The starting design is a nanobody, a single antibody domain, directed at a ChrR-like cupin domain-containing protein from Pseudomonadota. All structures here are predicted, and the effect of each substitution is deduced from how a computer rates the modelled interface, with nothing measured.

The target sequence is: MMTAIDRQHSGSHRIDTTLNDWQETGSPGFWMKPIFKDSQTGVSTALMKIDPGAYTPDHAHDQLEEIYVLDGDFYDAEHSYGPGHYCQRAIGAMHEAGSKGGCTMLLMYRR

The starting nanobody is: QVQLQESGGGLVQPGGSLRLSCAASGDTSDADSTGWYRQSPGKQRELVATILSSGIPYHVYSVKGRFTISRENAKNAWYLQMNSLKPEDTGVYYCHALYPFYVYSWGQGTQVTVSS

Here is the predicted structure of the unmutated complex.
């Protein structure tokens, strides 16, 4: 199992996520590939895949959540997001999420 | 992943009270939020209450004013005080811890039955 970059370092870093396996998240139909995690600042980045028909009910994060859709689409109670769309959730914003046809996206958490 | 165990469920008359407890087997300091979901027969699991790592609580409308979530970080535990219980509150209550990227840990559930 490949792990994310553990800390920010000087210079440039390369990860080829095509060599990583999708990891279970414990939410049915939600999979992740870790890219970056800084335990000191709380900043983290991962790819996420949502299977067709997968859904998670209302929840909130204690971090700013940023989402950029790479392929397919996902929805929350207010919007549907497709490729090239960006979603930002303020700290503590209550939301649900799902996908009818499946999607992949880049997720980032910041403090 | 940490293991979670609920306790405090049971049978109670309408208007009564119960206090649910969730004990975690390990450190939950990395969780974004912890809380409680419930599931009635034939329905989807629904959020009841959650508390952010910052200490900010959220309660769904149907329980606001009757239920109170709290967290005791030193014990890796959180609680749901349920007052003024109604038959509609009947279900299996699950505690959870939510981590970044939609990673959840779930308990096995405790039954709450409010008999009319």
């Amino acid at each position: 199992m490949m792990t994310a970059i553990d800390r920010q370092h000087s210079g440039s870093h390369r990860i080829d996520t095509t060599l990583n396996d999708w990891q279970e998240t414990g939410s049915p139909g939600f999979w992740m590939k870790p890219i970056f995690k800084d335990s000191q600042t709380g900043v983290s980045t991962a790819l996420m895949k949502i299977d067709p028909g997968a859904y998670t009910p209302d929840h909130a994060h204690d971090q700013l959540e940023e989402i950029y859709v790479l392929d397919g689409d996902f929805y929350d109670a207010e919007h549907s997001y497709g490729p090239g769309h960006y979603c930002q959730r303020a700290i503590g914003a209550m939301h649900e999420a799902g996908s009818k046809g499946g999607c992949t996206m880049l997720l980032m958490y910041r403090r | 992943q940490v293991q979670l165990q609920e306790s405090g469920g049971g049978l109670v008359q309408p208007g009564g009270s119960l206090r649910l407890s969730c004990a975690a087997s390990g450190d939950t300091s990395d969780a974004d939020s912890t809380g409680w979901y419930r599931q009635s027969p034939g329905k989807q699991r629904e959020l009841v209450a959650t508390i952010l790592s910052s200490g900010i609580p959220y309660h769904v409308y149907s329980v606001k004013g009757r239920f109170t979530i709290s967290r005791e970080n030193a014990k890796n535990a959180w609680y749901l005080q349920m007052n003024s219980l109604k038959p509609e509150d009947t279900g299996v209550y699950y505690c959870h811890a939510l981590y970044p990227f939609y990673v959840y840990s779930w308990g096995q559930g405790t039954q709450v039955t409010v008999s009319s």

Numbering runs sequentially along each chain, without an antibody scheme. The nanobody's CDR3 loop sets Phe101 against the target's strands, around Met32, Leu107 and Tyr109, and Tyr102 against the target's Phe30, Met48 and His59. CDR1, CDR2 and nearby framework residues meet the target loop from Pro57 to Gln63, along with target Met94. Every substitution is in the nanobody, and each mutant is compared with the template, the best design so far.

What happens on changing serine 53 to alanine and tyrosine 102 to phenylalanine? The calculation is indifferent, and the template stays. Both positions lose a hydroxyl. Ala53 rests against target Asp62 where serine made a hydrogen bond. Phe102 keeps the backbone bond to target Ser27 but loses touch with target Thr56 and His61. The two effects could be small or could cancel.

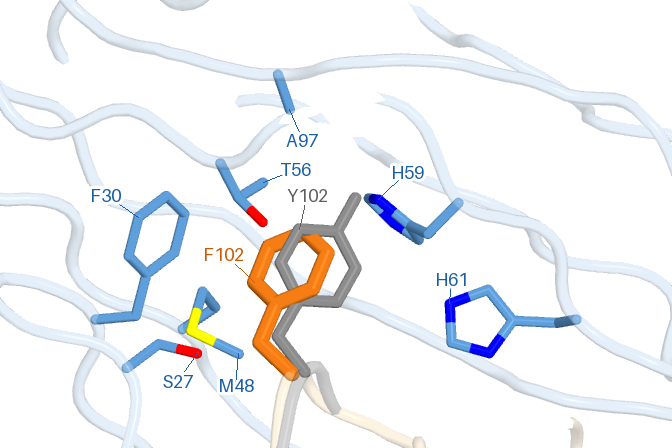
Tyrosine 102 to phenylalanine near target Phe30, Met48 and His59, with the old side chain gray, the new one orange and target residues blue. Throughout, dashed lines are the polar contacts of just the one model drawn; the text follows the consensus of the predictions, so the two can differ.

How does a mutant fare with threonine 50 to glutamate, serine 54 to glutamate and tyrosine 102 to valine? It is strongly disfavored, and no reliable binding arrangement emerges. Ser54 hydrogen-bonds to target Asp62, which might repel a glutamate, and valine lacks the reach of Tyr102. Thr50 only grazes target Met94. No single cause can be picked out.

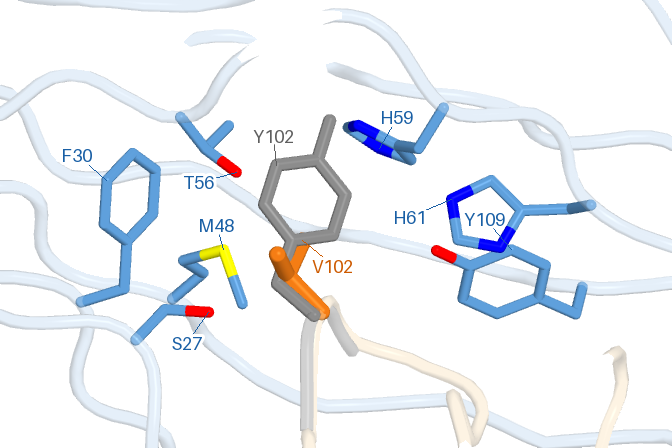
Tyrosine 102 to valine, with target Ser27, Phe30, Met48 and His59.

What about leucine 52 to serine, proline 100 to glutamate and tyrosine 102 to phenylalanine? The calculation disfavors this mutant and cannot place it with confidence. In the template, Leu52 lies against target Ala60 and Asp62, and Pro100 against target Tyr109. Since Phe102 was tolerated earlier, suspicion falls on the loss of leucine's bulk or the added charge.

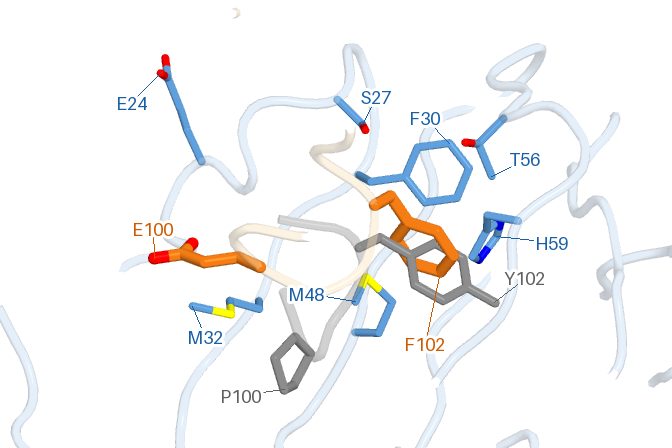
Tyrosine 102 to phenylalanine and proline 100 to glutamate, with target Ser27, Phe30, Met32 and Met48.

What follows from leucine 98 to methionine and tyrosine 104 to phenylalanine? The pair is favored and becomes the template. Met98 lies against target His59 and His61, as leucine did. Position 104 shifts its backbone hydrogen bond from target Thr25 to Ser27, which it now also leans on. Nanobody Thr50 and Phe101 gain contact with target Met94 and Met48, respectively, while Tyr102 leaves target His61. The loop may be seated better, though neither substitution can take the credit alone.

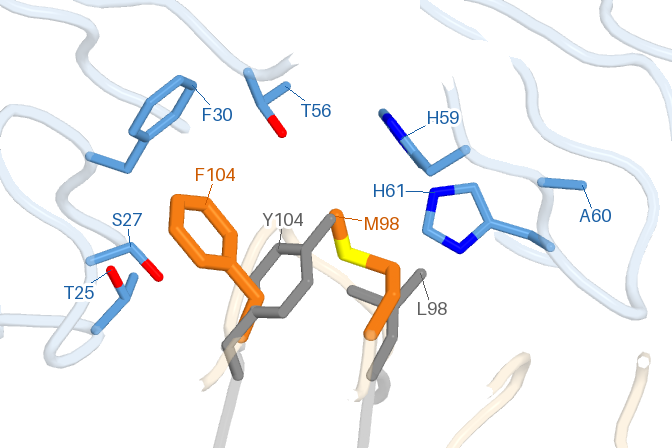
Tyrosine 104 to phenylalanine and leucine 98 to methionine, with target Thr25, Ser27, His59 and His61.

How does the calculation treat aspartate 32 to glutamine, proline 100 to glutamine and valine 103 to arginine? It favors them, and all three are carried forward. Gln32 trades a hydrogen bond with target His61 for bonds to target Gln63 and the Asp62 backbone. Gln100 keeps proline's contact with target Tyr109 and adds bonds to target Ser44, Gln63 and the Gly42 backbone. Arg103 touches target Thr25, as valine did. Glutamine can both donate and accept hydrogen bonds, which plausibly suits this polar patch, but the substitutions are not tested separately.

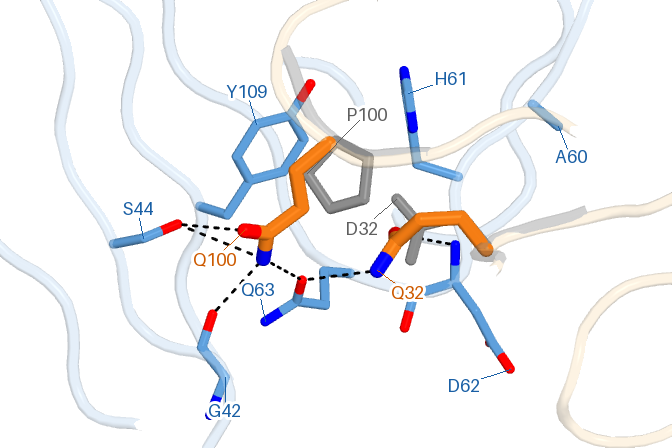
Aspartate 32 to glutamine and proline 100 to glutamine, with target Gly42, Ser44, Asp62, Gln63 and Tyr109.

Does changing tyrosine 99 to serine matter? The calculation has no real preference, so Tyr99 stays. Either side chain only brushes target His61, and the bonds from nanobody Gln32 and Ser53 to that target loop merely rearrange. The ring seems to contribute little.

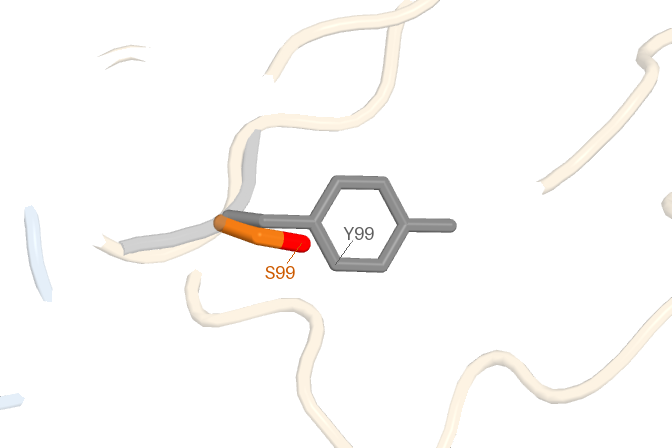
Tyrosine 99 to serine, with no target residue near enough to be drawn.

And tyrosine 99 to aspartate with phenylalanine 104 to histidine? This mutant is heavily disfavored, and its position on the target is uncertain. Phe104 rests on target Ser27, where a more polar ring may fit poorly. Position 99 tolerated serine, but a negative charge there could disturb the loop. The template's contacts do not explain so large a drop.

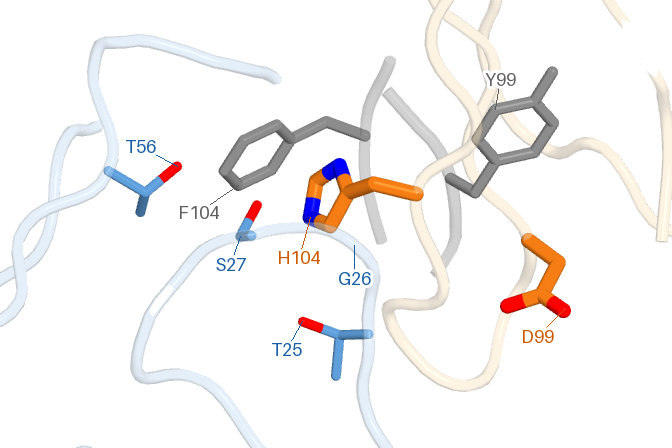
Phenylalanine 104 to histidine and tyrosine 99 to aspartate, with target Thr25, Gly26, Ser27 and Thr56.

What is the effect of serine 54 to valine and phenylalanine 101 to tyrosine? The calculation strongly disfavors the pair. Val54 loses serine's hydrogen bonds to target Asp62 and finds no lasting contact. Tyr101 gains bonds to target Ser44 and the Thr45 backbone but loses target Met48. Either substitution could be responsible, and extra hydrogen bonds evidently do not guarantee a better design.

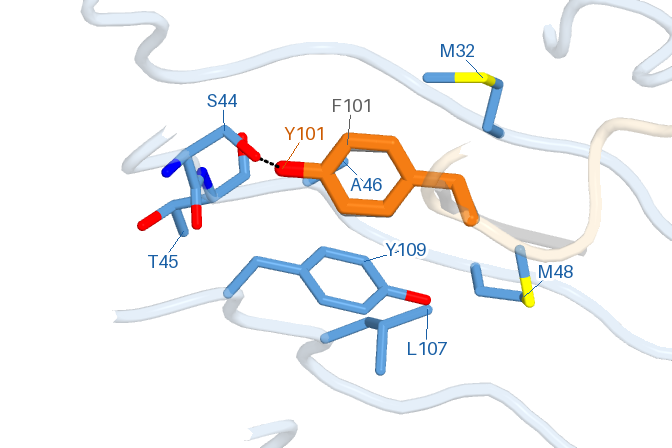
Phenylalanine 101 to tyrosine, with target Met32, Ser44, Thr45, Met48 and Tyr109.

What does leucine 52 to glycine do? It is disfavored. Leucine covers target Ala60, Asp62 and Gly92, whereas glycine scarcely reaches Asp62. Nanobody Ser54 also loses its side-chain bond to Asp62, and Thr50 leaves target Met94. Leucine probably both fills this space and steadies CDR2.

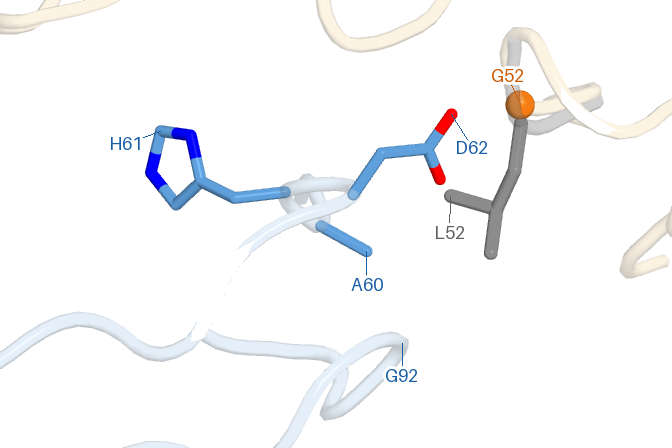
Leucine 52 to glycine, with target Ala60, His61, Asp62 and Gly92.

How do leucine 52 to tryptophan, tyrosine 102 to isoleucine and phenylalanine 104 to tyrosine fare together? They are sharply disfavored, leaving no dependable model of the complex. Tyr102 by now reaches target Ala97, Met105 and Leu107, a hydrophobic pocket that isoleucine may fill poorly. Tryptophan may crowd leucine's place beside target Ala60. Tyr104 simply restores the starting residue near target Ser27.

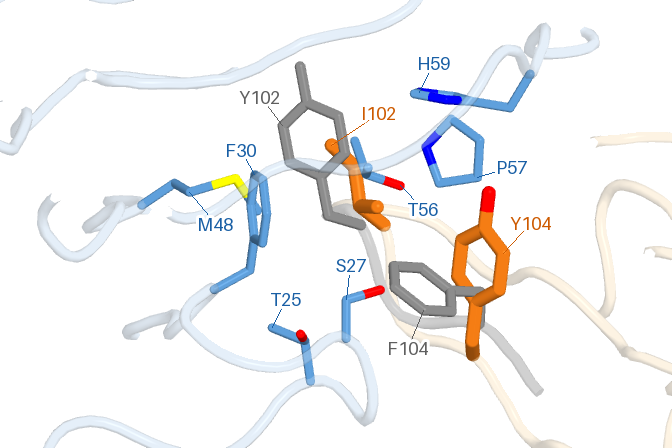
Tyrosine 102 to isoleucine and phenylalanine 104 to tyrosine, with target Ser27, Phe30, Met48 and His59.

What comes of serine 33 to glycine, leucine 52 to arginine and phenylalanine 101 to arginine? The calculation disfavors them by a wide margin and gives no trustworthy placement. Glycine lacks the hydroxyl that bonds to the backbone of target Ala60, and both arginines replace hydrophobic side chains. A charge among target Met32, Met48 and Leu107 is likely costly, though its share is unknown.

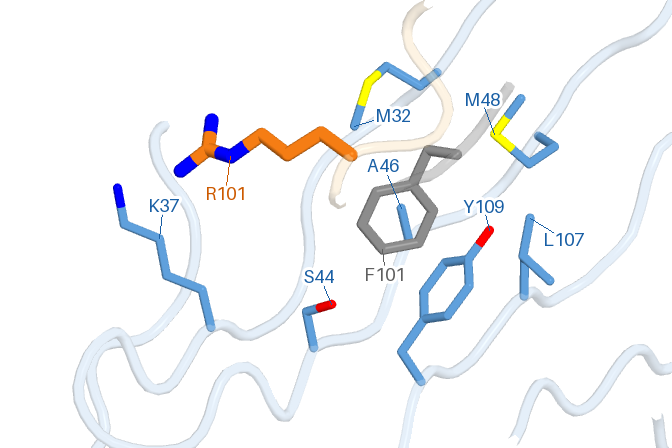
Phenylalanine 101 to arginine, overlaid on the template's pose, with target Met32, Met48, Leu107 and Tyr109.

What happens with phenylalanine 101 to isoleucine alone? It is strongly disfavored. Isoleucine still touches target Met32, Ala46, Met48 and Leu107 and keeps the backbone bond to target Tyr109, but no longer lies against Ser44, Thr45 or Tyr109. Hydrophobicity alone appears insufficient here, and the broad, flat ring seems to matter.

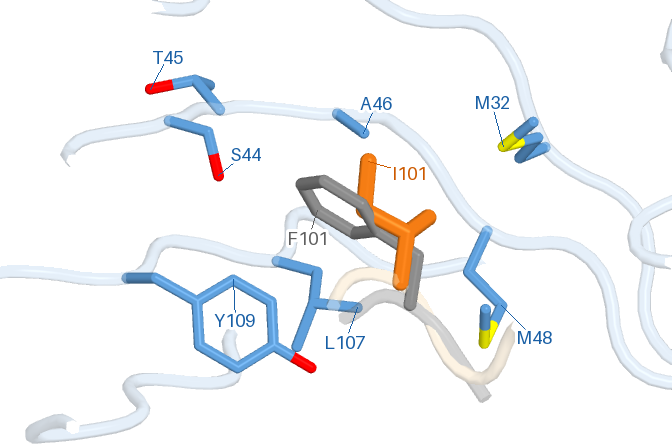
Phenylalanine 101 to isoleucine, with target Met32, Ser44, Thr45, Leu107 and Tyr109.

How is tyrosine 58 to glycine received? The calculation disfavors it. The ring lies on target Met94, which glycine hardly touches, and nanobody Thr50 loses that methionine too. Covering this hydrophobic side chain seems worthwhile.

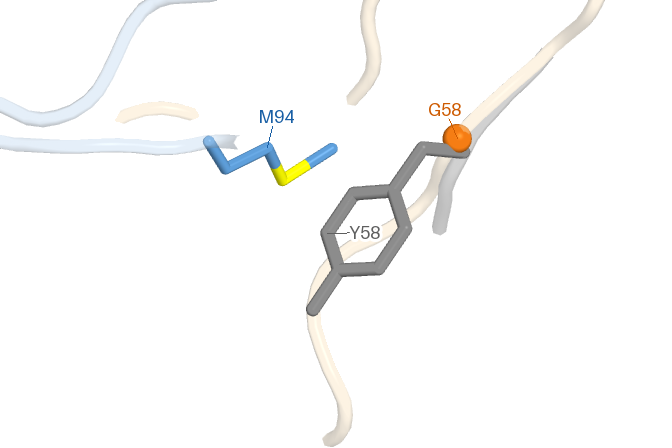
Tyrosine 58 to glycine, with target Met94.

What about leucine 52 to tyrosine, phenylalanine 101 to threonine and tyrosine 102 to leucine? The mutant is heavily disfavored, and the model cannot settle where it sits. Both rings that fill the target surface around Met48 and Leu107 are gone, and a larger residue faces target Ala60. Given the isoleucine result, losing Phe101 might be enough.

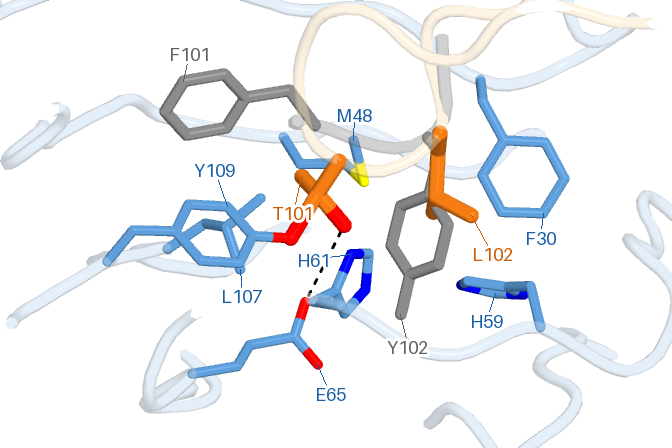
Tyrosine 102 to leucine and phenylalanine 101 to threonine, with target Phe30, Met48, Leu107 and Tyr109.

What does leucine 52 to tryptophan do on its own? It is strongly disfavored. Tryptophan keeps contact with target Asp62 but loses Ala60 and Gly92. Nanobody Ser33 loses its bond to target Ala60, and Leu47 leaves target Asp58. The bulky ring probably displaces its neighbors, so with glycine also disfavored, this site seems to need an intermediate size.

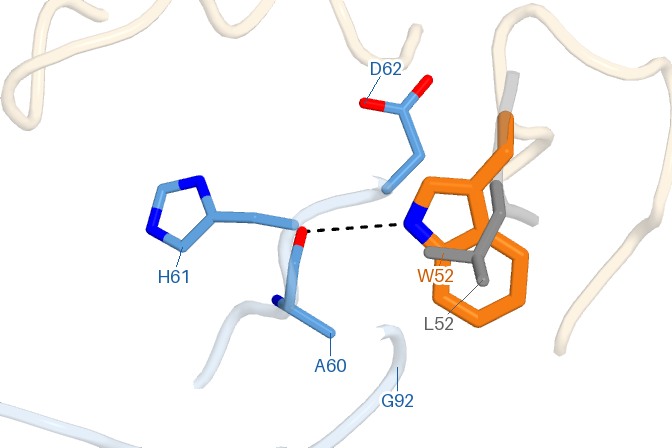
Leucine 52 to tryptophan, with target Ala60, His61, Asp62 and Gly92.

And tyrosine 102 to phenylalanine by itself? It is favored by the calculation and joins the template. The ring keeps its backbone bond to target Ser27 and its contacts with target Phe30, Met48, Thr56, Ala97 and Leu107, while exchanging His59 and Met105 for Ile50 and Phe74. Tyrosine's hydroxyl had no hydrogen-bond partner on the target, so removing it plausibly suits this hydrophobic pocket. The earlier mutants with Phe102 had other substitutions and a different template, either of which could have hidden the benefit.

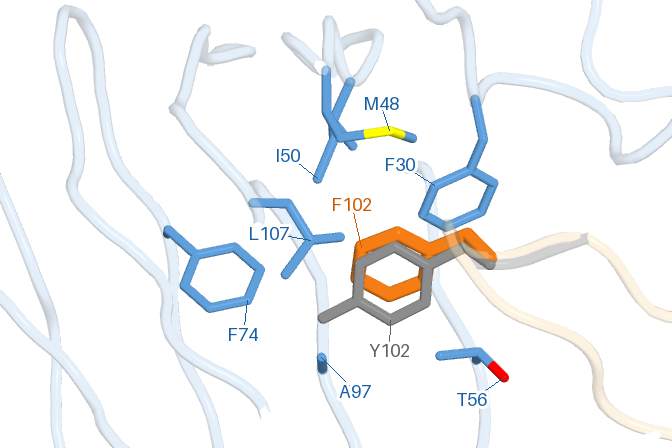
Tyrosine 102 to phenylalanine, with target Phe30, Met48, Ile50, Phe74 and Leu107.

What results from serine 53 to alanine and tyrosine 58 to methionine? The pair is neither favored nor disfavored, and the template stands. Ala53 again replaces a hydrogen bond to target Asp62 with simple contact. Met58 still covers target Met94 and also reaches target Gly92, suggesting that position 58 needs bulk more than a ring.

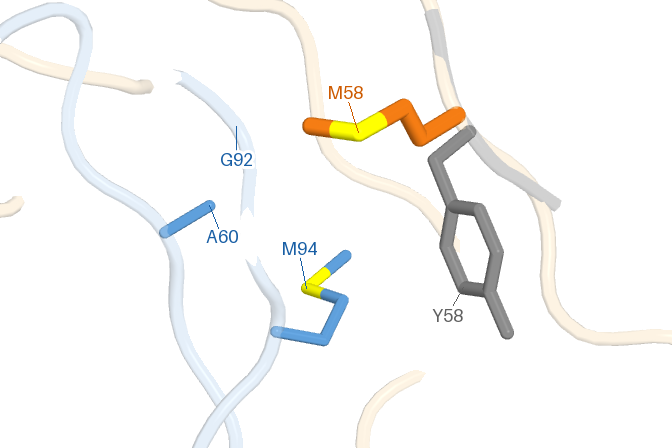
Tyrosine 58 to methionine, with target Ala60, Gly92 and Met94.

The best design carries Gln32, Met98, Gln100, Phe102, Arg103 and Phe104. The calculation greatly favors it over the start, although its predicted interface is only moderately confident.

Its sequence is: QVQLQESGGGLVQPGGSLRLSCAASGDTSDAQSTGWYRQSPGKQRELVATILSSGIPYHVYSVKGRFTISRENAKNAWYLQMNSLKPEDTGVYYCHAMYQFFRFSWGQGTQVTVSS

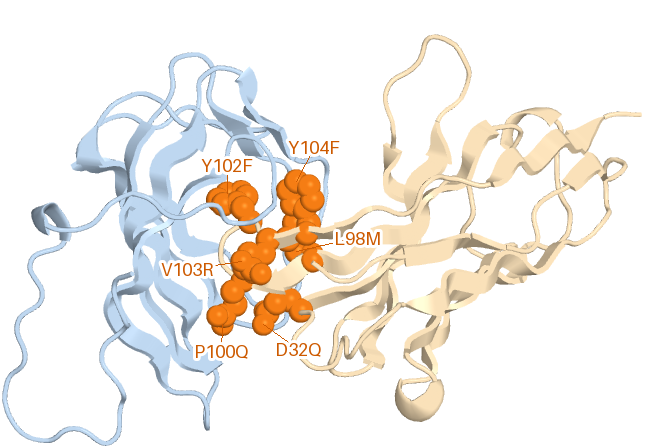
The final complex, with the target pale blue, the nanobody pale orange and the substituted side chains as orange spheres.

For this target, the predictions favor phenylalanines at nanobody positions 101 and 102, the first against target Met32, Leu107 and Tyr109, the second in the pocket of target Phe30, Ile50 and Phe74. They favor a medium-sized leucine at 52 and a substantial side chain at 58 over target Met94. Around this core, the favored design uses neutral hydrogen-bonding residues: Gln32, Ser33, Ser54 and Gln100, facing target Ala60 to Gln63 and Ser44. The glutamines, like Met98, Arg103 and Phe104, are supported only in combination, while positions 53 and 99 appear to tolerate alanine and serine, respectively. The predictions argue against isoleucine at 101, glycine or tryptophan at 52 and glycine at 58. Less certainly, they discourage giving up the ring at 102, replacing Ser54, or adding negative charge around the interface.